# Side-chain edits at the interface between an antibody Fv and a DUF5615 protein

The target is a bacterial DUF5615 domain-containing protein, of which the sequence here may represent a single domain.

Target sequence: MKPRFLLDENVSLNVQTQLKRLGNEIVVLAVGDPDAPSKGTQDPEILLWLEANDFILVTENRRTMPDHLTRHYEEGHFVPGILWIRPRTSLGRIVETLFQLWLSSEHEQFLHRNEFIP

Starting Fv: VH: EVQLVQSGAEVKKPGASVKVSCKASGYNEDIYRKHWVRQAPGQGLEWIGGIIPFFGNTYYRRKFQGRVTMTADTSTSTVYMELSSLRSEDTAVYYCARLKYGSGKNKDNGNYWGQGTLVTVSS VL: DVQVTQSPSSLSASVGDRVTITCRSSQSYKSYYGKDAFSWYLHKPGKAPQLLIYDASTRASGVPDRFSGSGSGTDFTLTISSLQPEDFATYYCLQFYDPPLTFGQGTKVEIK

Folding the sequences together gives this model.
Amino acid sequence: MKPRFLLDENVSLNVQTQLKRLGNEIVVLAVGDPDAPSKGTQDPEILLWLEANDFILVTENRRTMPDHLTRHYEEGHFVPGILWIRPRTSLGRIVETLFQLWLSSEHEQFLHRNEFIP
Amino acid sequence: EVQLVQSGAEVKKPGASVKVSCKASGYNEDIYRKHWVRQAPGQGLEWIGGIIPFFGNTYYRRKFQGRVTMTADTSTSTVYMELSSLRSEDTAVYYCARLKYGSGKNKDNGNYWGQGTLVTVSS
Amino acid sequence: DVQVTQSPSSLSASVGDRVTITCRSSQSYKSYYGKDAFSWYLHKPGKAPQLLIYDASTRASGVPDRFSGSGSGTDFTLTISSLQPEDFATYYCLQFYDPPLTFGQGTKVEIK
Repeated sequence: MKPRFLLDENVSLNVQTQLKRLGNEIVVLAVGDPDAPSKGTQDPEILLWLEANDFILVTENRRTMPDHLTRHYEEGHFVPGILWIRPRTSLGRIVETLFQLWLSSEHEQFLHRNEFIP
Repeated sequence: EVQLVQSGAEVKKPGASVKVSCKASGYNEDIYRKHWVRQAPGQGLEWIGGIIPFFGNTYYRRKFQGRVTMTADTSTSTVYMELSSLRSEDTAVYYCARLKYGSGKNKDNGNYWGQGTLVTVSS
Repeated sequence: DVQVTQSPSSLSASVGDRVTITCRSSQSYKSYYGKDAFSWYLHKPGKAPQLLIYDASTRASGVPDRFSGSGSGTDFTLTISSLQPEDFATYYCLQFYDPPLTFGQGTKVEIK
């Protein structure tokens, strides 16, 4: 199965748009989409949604998400994977990196993984 | 089946520092907080602090703030606790631990303790 | 810092006795998922602490049925329904949810 991405609330929607242009079969949702968590959804609820719906999170939230992720695991939960955007990474580099990961990887390879991108 | 393996016993003089290591053998250990807990002779268990290895976030009990530093090397799945300005009352067995407090269904969710490291501070 | 008061500090008991140990915390903590973040440990000299109960009332894997935990909010109880020879040890409660984590002072259970 190819990677399925959820873009966190603060990730530019242009990332979603450009990924879909590169491959219309790419499954990529953004927080705020009808089939995704609503904008303003708290970190623990996002993590539960990822677990229930089998999505890899793409986020730049290094301020609050790390503690919530650790607690999520300590309480016996998990996530399909998280990709952490490094500060000041351009939109084009985010899109390129996600597309290359989608081409070269299977969804299941991200299970329990935390990776900084690009 | 996760194992936490600590470095060996240490004998130190007052005023010195000690650095204890704790290596985790499991998959995905860097997201789990590692705690340090000690027991001095005739005393109860005392939490010192903890670290989230992947992110480097640290948490110290106020009593140890300024004397303790916790670090991680994620390439070896190892965490370290360094305690400086040692006193005789710092003589204790020091444990590292990964603690469980939830009932989720992740099979890799367990409570694991290192074997303990005796640190003796004497002149 | 949260204070956790454990009682009694020691007790003497015989094999087969029912034993009750209590902990009271100065603040109530619940996890985001609504669980009381309170655990009970058994500790014997020369060995690492062993988890008995987490989430106030859930037995850890491999822990015998004679151990039970109860309580919520600030008041928590560990009960051993029929004490066995291997149960003579020191017991600790732990408030776990947010650092700083706080152990109770311990309860030494000794053979009468």

The site centres on a helical stretch, P66 to E75, and the loop that follows it. W84, H112 and the strand residues N114 to F116 form one flank, and P44 and L48 another. Binder residues carry the prefix VH or VL, while target residues have none; numbering is sequential along each chain. All structures and outcomes described here come from computation, not experiment. Each candidate is compared with the reference, the best design up to that point.

## VL Y33S

For the VL Y33S variant, predicted binding persists essentially unchanged. The CDR-L1 tyrosine lies against L48 and E75 and hydrogen-bonds to H72, whereas serine only grazes E75. These ring contacts appear dispensable, and the starting design remains the reference.

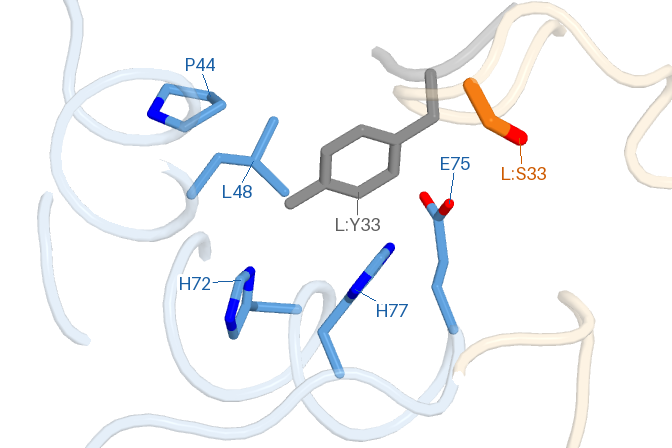
VL Y33S near P44, L48, H72, E75 and H77, with the old side chain gray, the new one orange and target residues blue. Dashes in these pictures mark polar contacts in a single prediction; the text follows the consensus of the predictions, so the two can differ.

## VH N109T

Modelled binding after VH N109T remains comparable. The CDR-H3 asparagine rests on G76, while threonine makes no lasting contact, and VH N106 also lets go of H77. These losses seem to cost little, but the edit is not kept.

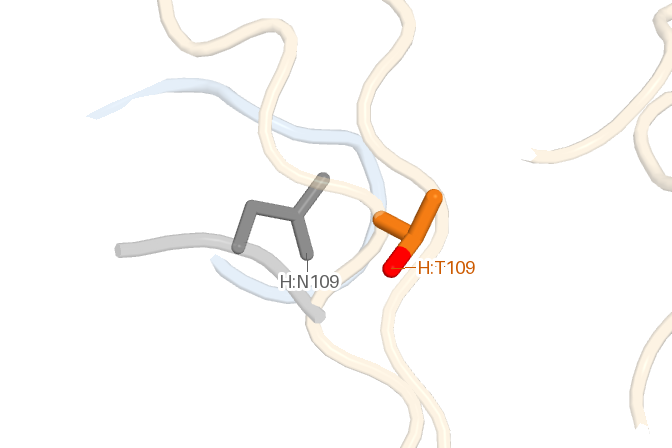
VH N109T, with the old binder overlaid on the new pose and no target residue near enough to draw.

## VH K100N

After VH K100N, the binder is expected to match the reference in affinity. Asparagine settles against E74, which the CDR-H3 lysine only brushes, and VL Y32 gains a hydrogen bond to H68. However, VH Y32 and VH Y101 lose their packing on E74, suggesting an even exchange. The reference stands.

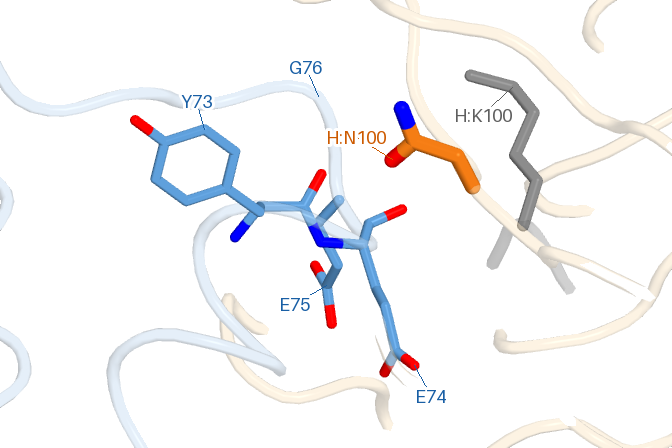
VH K100N beside Y73, E74, E75 and G76.

## VH Y32S

With VH Y32S, computed binding holds steady. The CDR-H1 tyrosine covers Y73 and E74, which serine scarcely reaches. New contacts from VH E29 to Y73 and from VH K100 to E74 may compensate. The tyrosine stays.

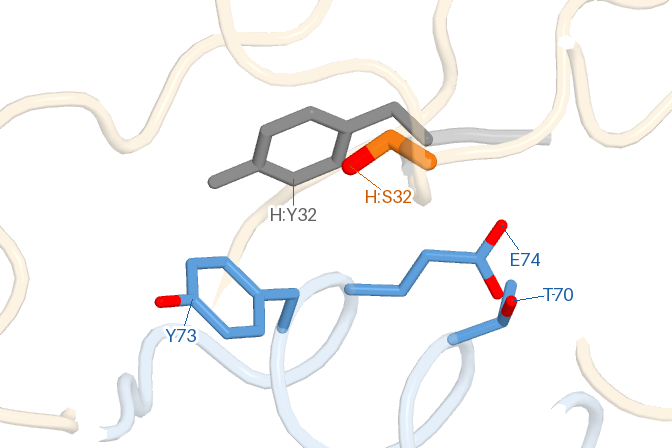
VH Y32S beside T70, Y73 and E74.

## VL Y32D

Introduced into this binder, VL Y32D improves predicted binding. Aspartate preserves the CDR-L1 contact with P44 and adds a hydrogen bond to H68. Tyrosine also bonds to H68 in the VH K100N candidate without a net gain, so the benefit may owe something to placing a negative charge near R71. This candidate becomes the reference.

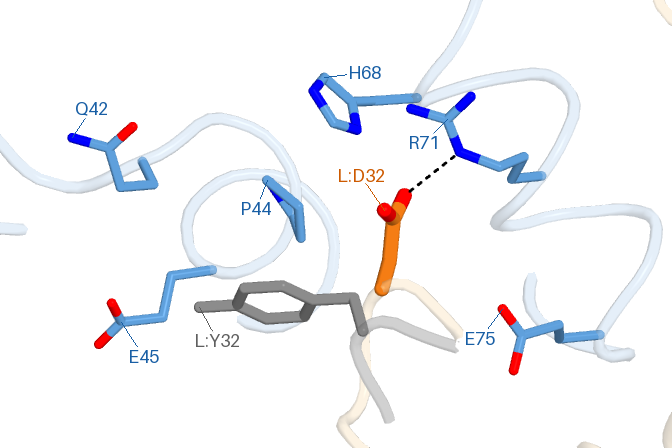
VL Y32D among Q42, P44, E45, H68, R71 and E75.

## VH G102H

For the VH G102H variant, binding is predicted to deteriorate. The CDR-H3 glycine forms a backbone hydrogen bond with E74. Histidine leans on E75 instead, and both that bond and the neighbouring one from VH Y101 disappear. A side chain here plausibly disturbs the fit of the loop, and glycine is retained.

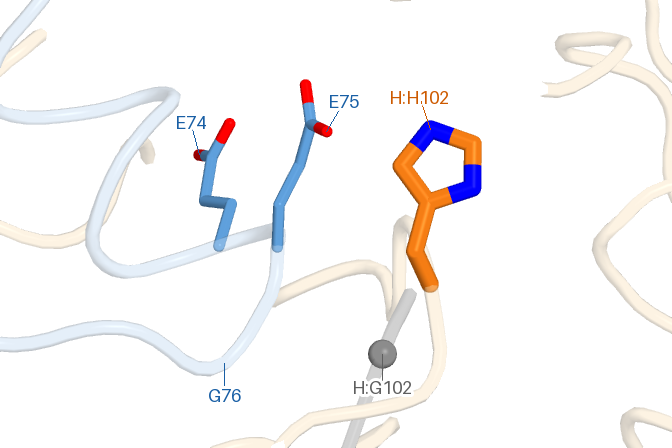
VH G102H beside E74, E75 and G76.

## VH Y101R

Modelled binding after VH Y101R improves. Like tyrosine, arginine at this CDR-H3 position touches E74 and bonds to its backbone, but it also forms a salt bridge with E74 and lies along R71 and E75. Meanwhile, VH R33 moves its salt bridge from E74 to D67. Either charge pairing or broader packing could account for the gain, and the edit is carried forward.

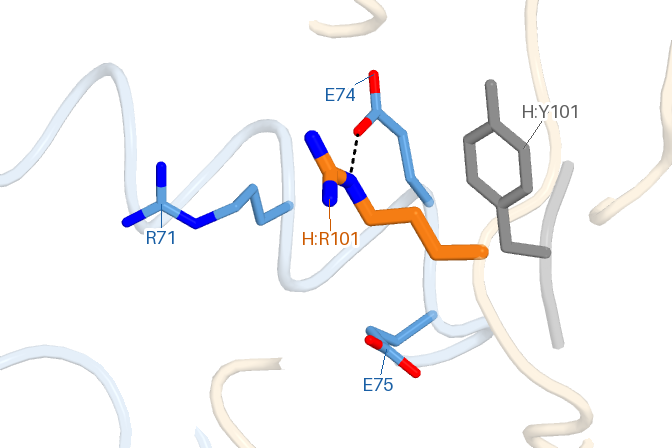
VH Y101R beside R71, E74 and E75.

## VH E29L and VL P99M

After VH E29L and VL P99M, the binder is expected to gain affinity over the reference. In CDR-H1, glutamate has no stable partner, whereas leucine nestles against the rings of Y73 and H112, a suitable setting for a nonpolar side chain. VH I31 also gains contact with L69. Neither proline nor methionine at VL 99, in CDR-L3, engages the target steadily. Leucine offers the more visible explanation, but the effects are not separated, and both edits enter the reference.

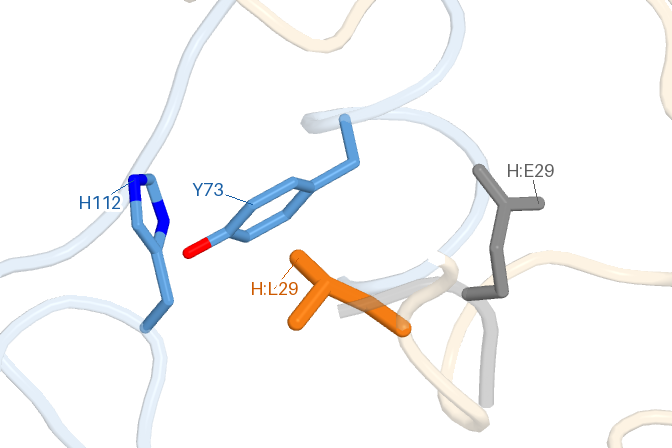
VH E29L beside Y73 and H112.

## VH I31S and VH K100H

With VH I31S and VH K100H, computed binding drops sharply. Serine in CDR-H1 keeps the isoleucine's contacts with L69, T70 and Y73 and replaces packing on N114 with a hydrogen bond, while VH F55 loses L69. Histidine in CDR-H3, like lysine, only skims E74. Poorer nonpolar cover of L69 may contribute, but the contacts do not explain so large a loss or show which edit causes it. Neither is kept.

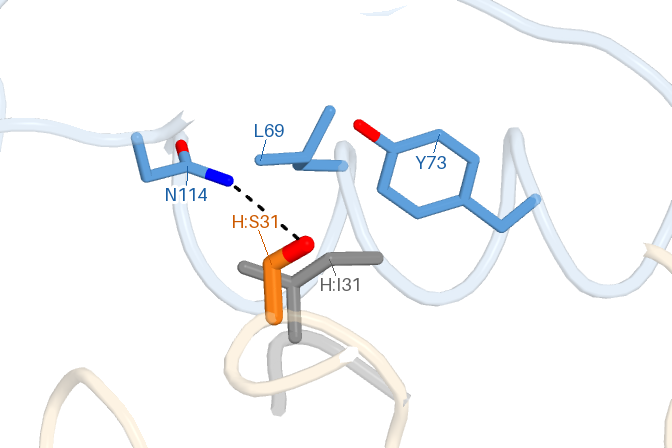
VH I31S beside L69, Y73 and N114.

## VH L29E and VH R101Y

Introduced together, the reversions VH L29E and VH R101Y impair predicted binding. Glutamate gives up the leucine's contacts with Y73 and H112, and tyrosine lacks the arginine's packing on R71 and salt bridge with E74. VL M99 is still present, so it apparently cannot sustain the earlier gains alone. The reference is unchanged.

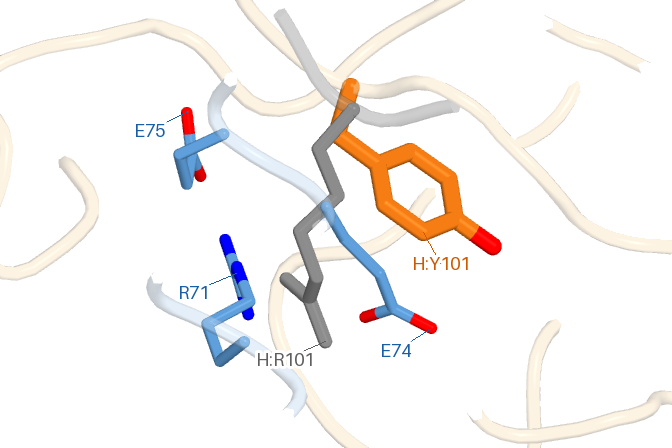
VH R101Y beside R71, E74 and E75.

## VH F54V

For the VH F54V variant, predicted binding deteriorates severely. The CDR-H2 phenylalanine spans W84, N114, E115 and F116, while valine makes only glancing contact with N114. No other contacts change, which suggests that this partly aromatic patch needs a large, flat side chain. Phenylalanine is retained.

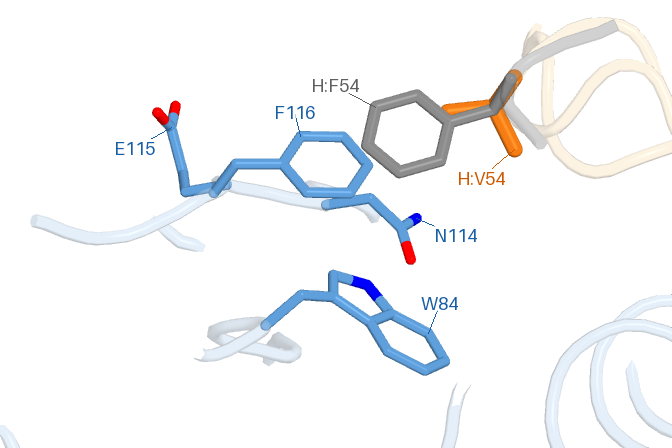
VH F54V beside W84, N114, E115 and F116.

## VH R33H

Modelled binding after VH R33H weakens. The CDR-H1 arginine contacts T70 and forms a salt bridge with D67. Histidine stays on T70 and hydrogen-bonds to E74, but the bridge is lost, as is packing by VH I31 on L69 and N114 and by VH I52 on P66. A shorter, mostly neutral side chain seems a poor substitute, and arginine stays.

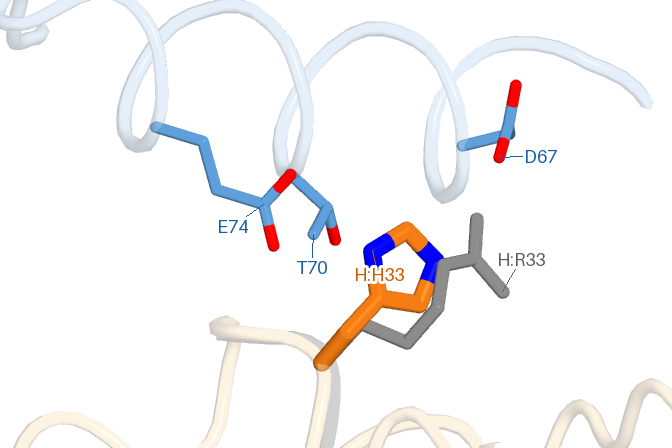
VH R33H beside D67, T70 and E74.

## VL D55N

After VL D55N, the binder is expected to show parity with the reference. The CDR-L2 aspartate sits near the similarly charged E75, and neutral asparagine hardly touches it. Any relief from repulsion appears small, or is offset by lost contacts at VH F54 and VH F55. The edit is not adopted.

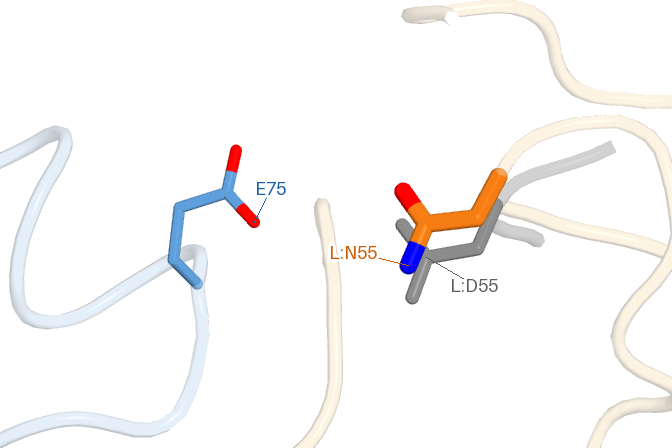
VL D55N beside E75.

## VH R101L

With VH R101L, computed binding holds level. Leucine cannot form the salt bridge with E74, but keeps the backbone bond and packs against R71 and E74, while VH H35 gains a hydrogen bond to E74. Positive charge therefore seems optional here. Arginine and leucine both reach R71, unlike tyrosine, which points towards packing as the useful feature. The reference keeps arginine.

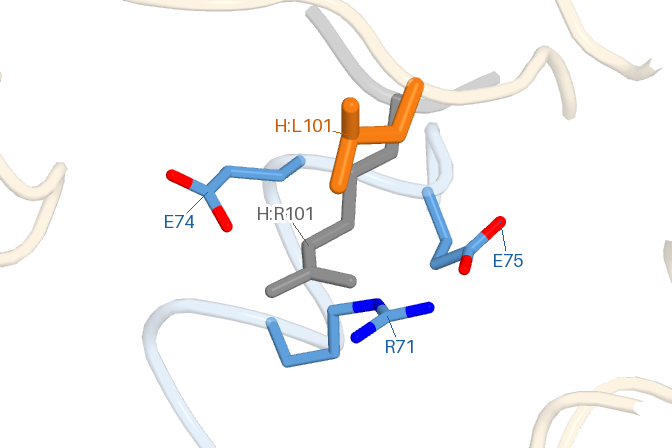
VH R101L beside R71, E74 and E75.

## VH G102H alongside VH R101

Introduced into the current reference, VH G102H again impairs predicted binding. This time histidine preserves the backbone bond to E74, adds one to G76 and touches E75, but VH S103 loses its backbone bond to E75. In both settings a neighbour's bond is broken, suggesting that the loop depends on glycine's small size or flexibility. The edit is set aside.

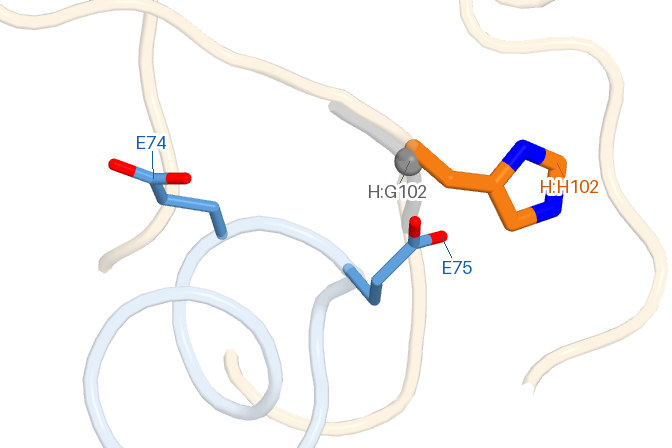
VH G102H beside E74 and E75.

## VL Y33L

For the VL Y33L variant, predicted binding is about the same. The CDR-L1 tyrosine contacts L48, H72, E75 and H77, whereas leucine has no steady partner. As with serine, the lost contacts carry no evident penalty, so an extensive contact need not be an important one. The reference stands.

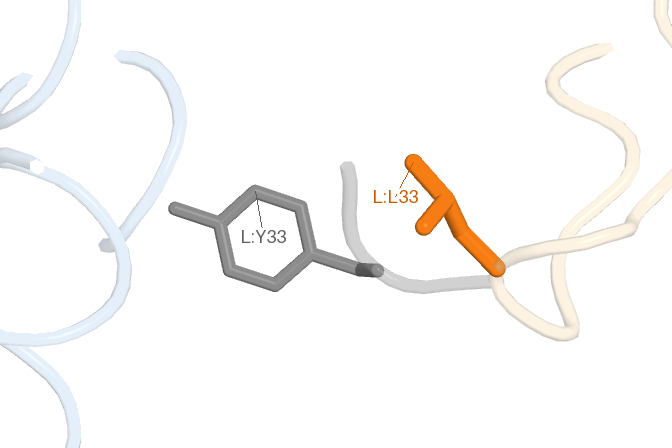
VL Y33L, with the old binder overlaid on the new pose and no target residue near enough to draw.

## The resulting design

The best design carries VH E29L, VH Y101R, VL Y32D and VL P99M. It is predicted to bind far better than the starting Fv, and its interface is modelled with confidence.

Final Fv: VH: EVQLVQSGAEVKKPGASVKVSCKASGYNLDIYRKHWVRQAPGQGLEWIGGIIPFFGNTYYRRKFQGRVTMTADTSTSTVYMELSSLRSEDTAVYYCARLKRGSGKNKDNGNYWGQGTLVTVSS VL: DVQVTQSPSSLSASVGDRVTITCRSSQSYKSDYGKDAFSWYLHKPGKAPQLLIYDASTRASGVPDRFSGSGSGTDFTLTISSLQPEDFATYYCLQFYDMPLTFGQGTKVEIK

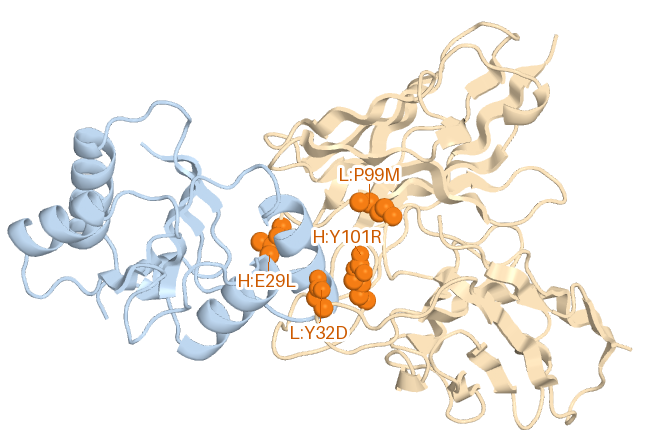
The final complex, with the target pale blue, the binder pale orange and side chains that differ from the start as orange spheres.

## What the target asks of a binder

The predictions favor nonpolar cover of the surface formed by L69, Y73, W84 and H112 to F116. The clearest requirement is the aromatic ring of VH F54. Leucine at VH 29 and isoleucine at VH 31 fit the same picture, although their evidence comes from paired edits.

Along the helix, the predictions favor arginine at VH 33 to reach D67, arginine or leucine at VH 101 to lie against R71 and E74, and glycine at VH 102, where CDR-H3 pairs with the backbone of E74 to G76. Aspartate is preferred to tyrosine at VL 32, while VL 33, VL 55, VH 32 and VH 109 tolerate the edits tried. The changes to avoid are shrinking VH F54, placing histidine at VH 33 or VH 102, combining VH I31S with VH K100H, and restoring VH E29 together with VH Y101.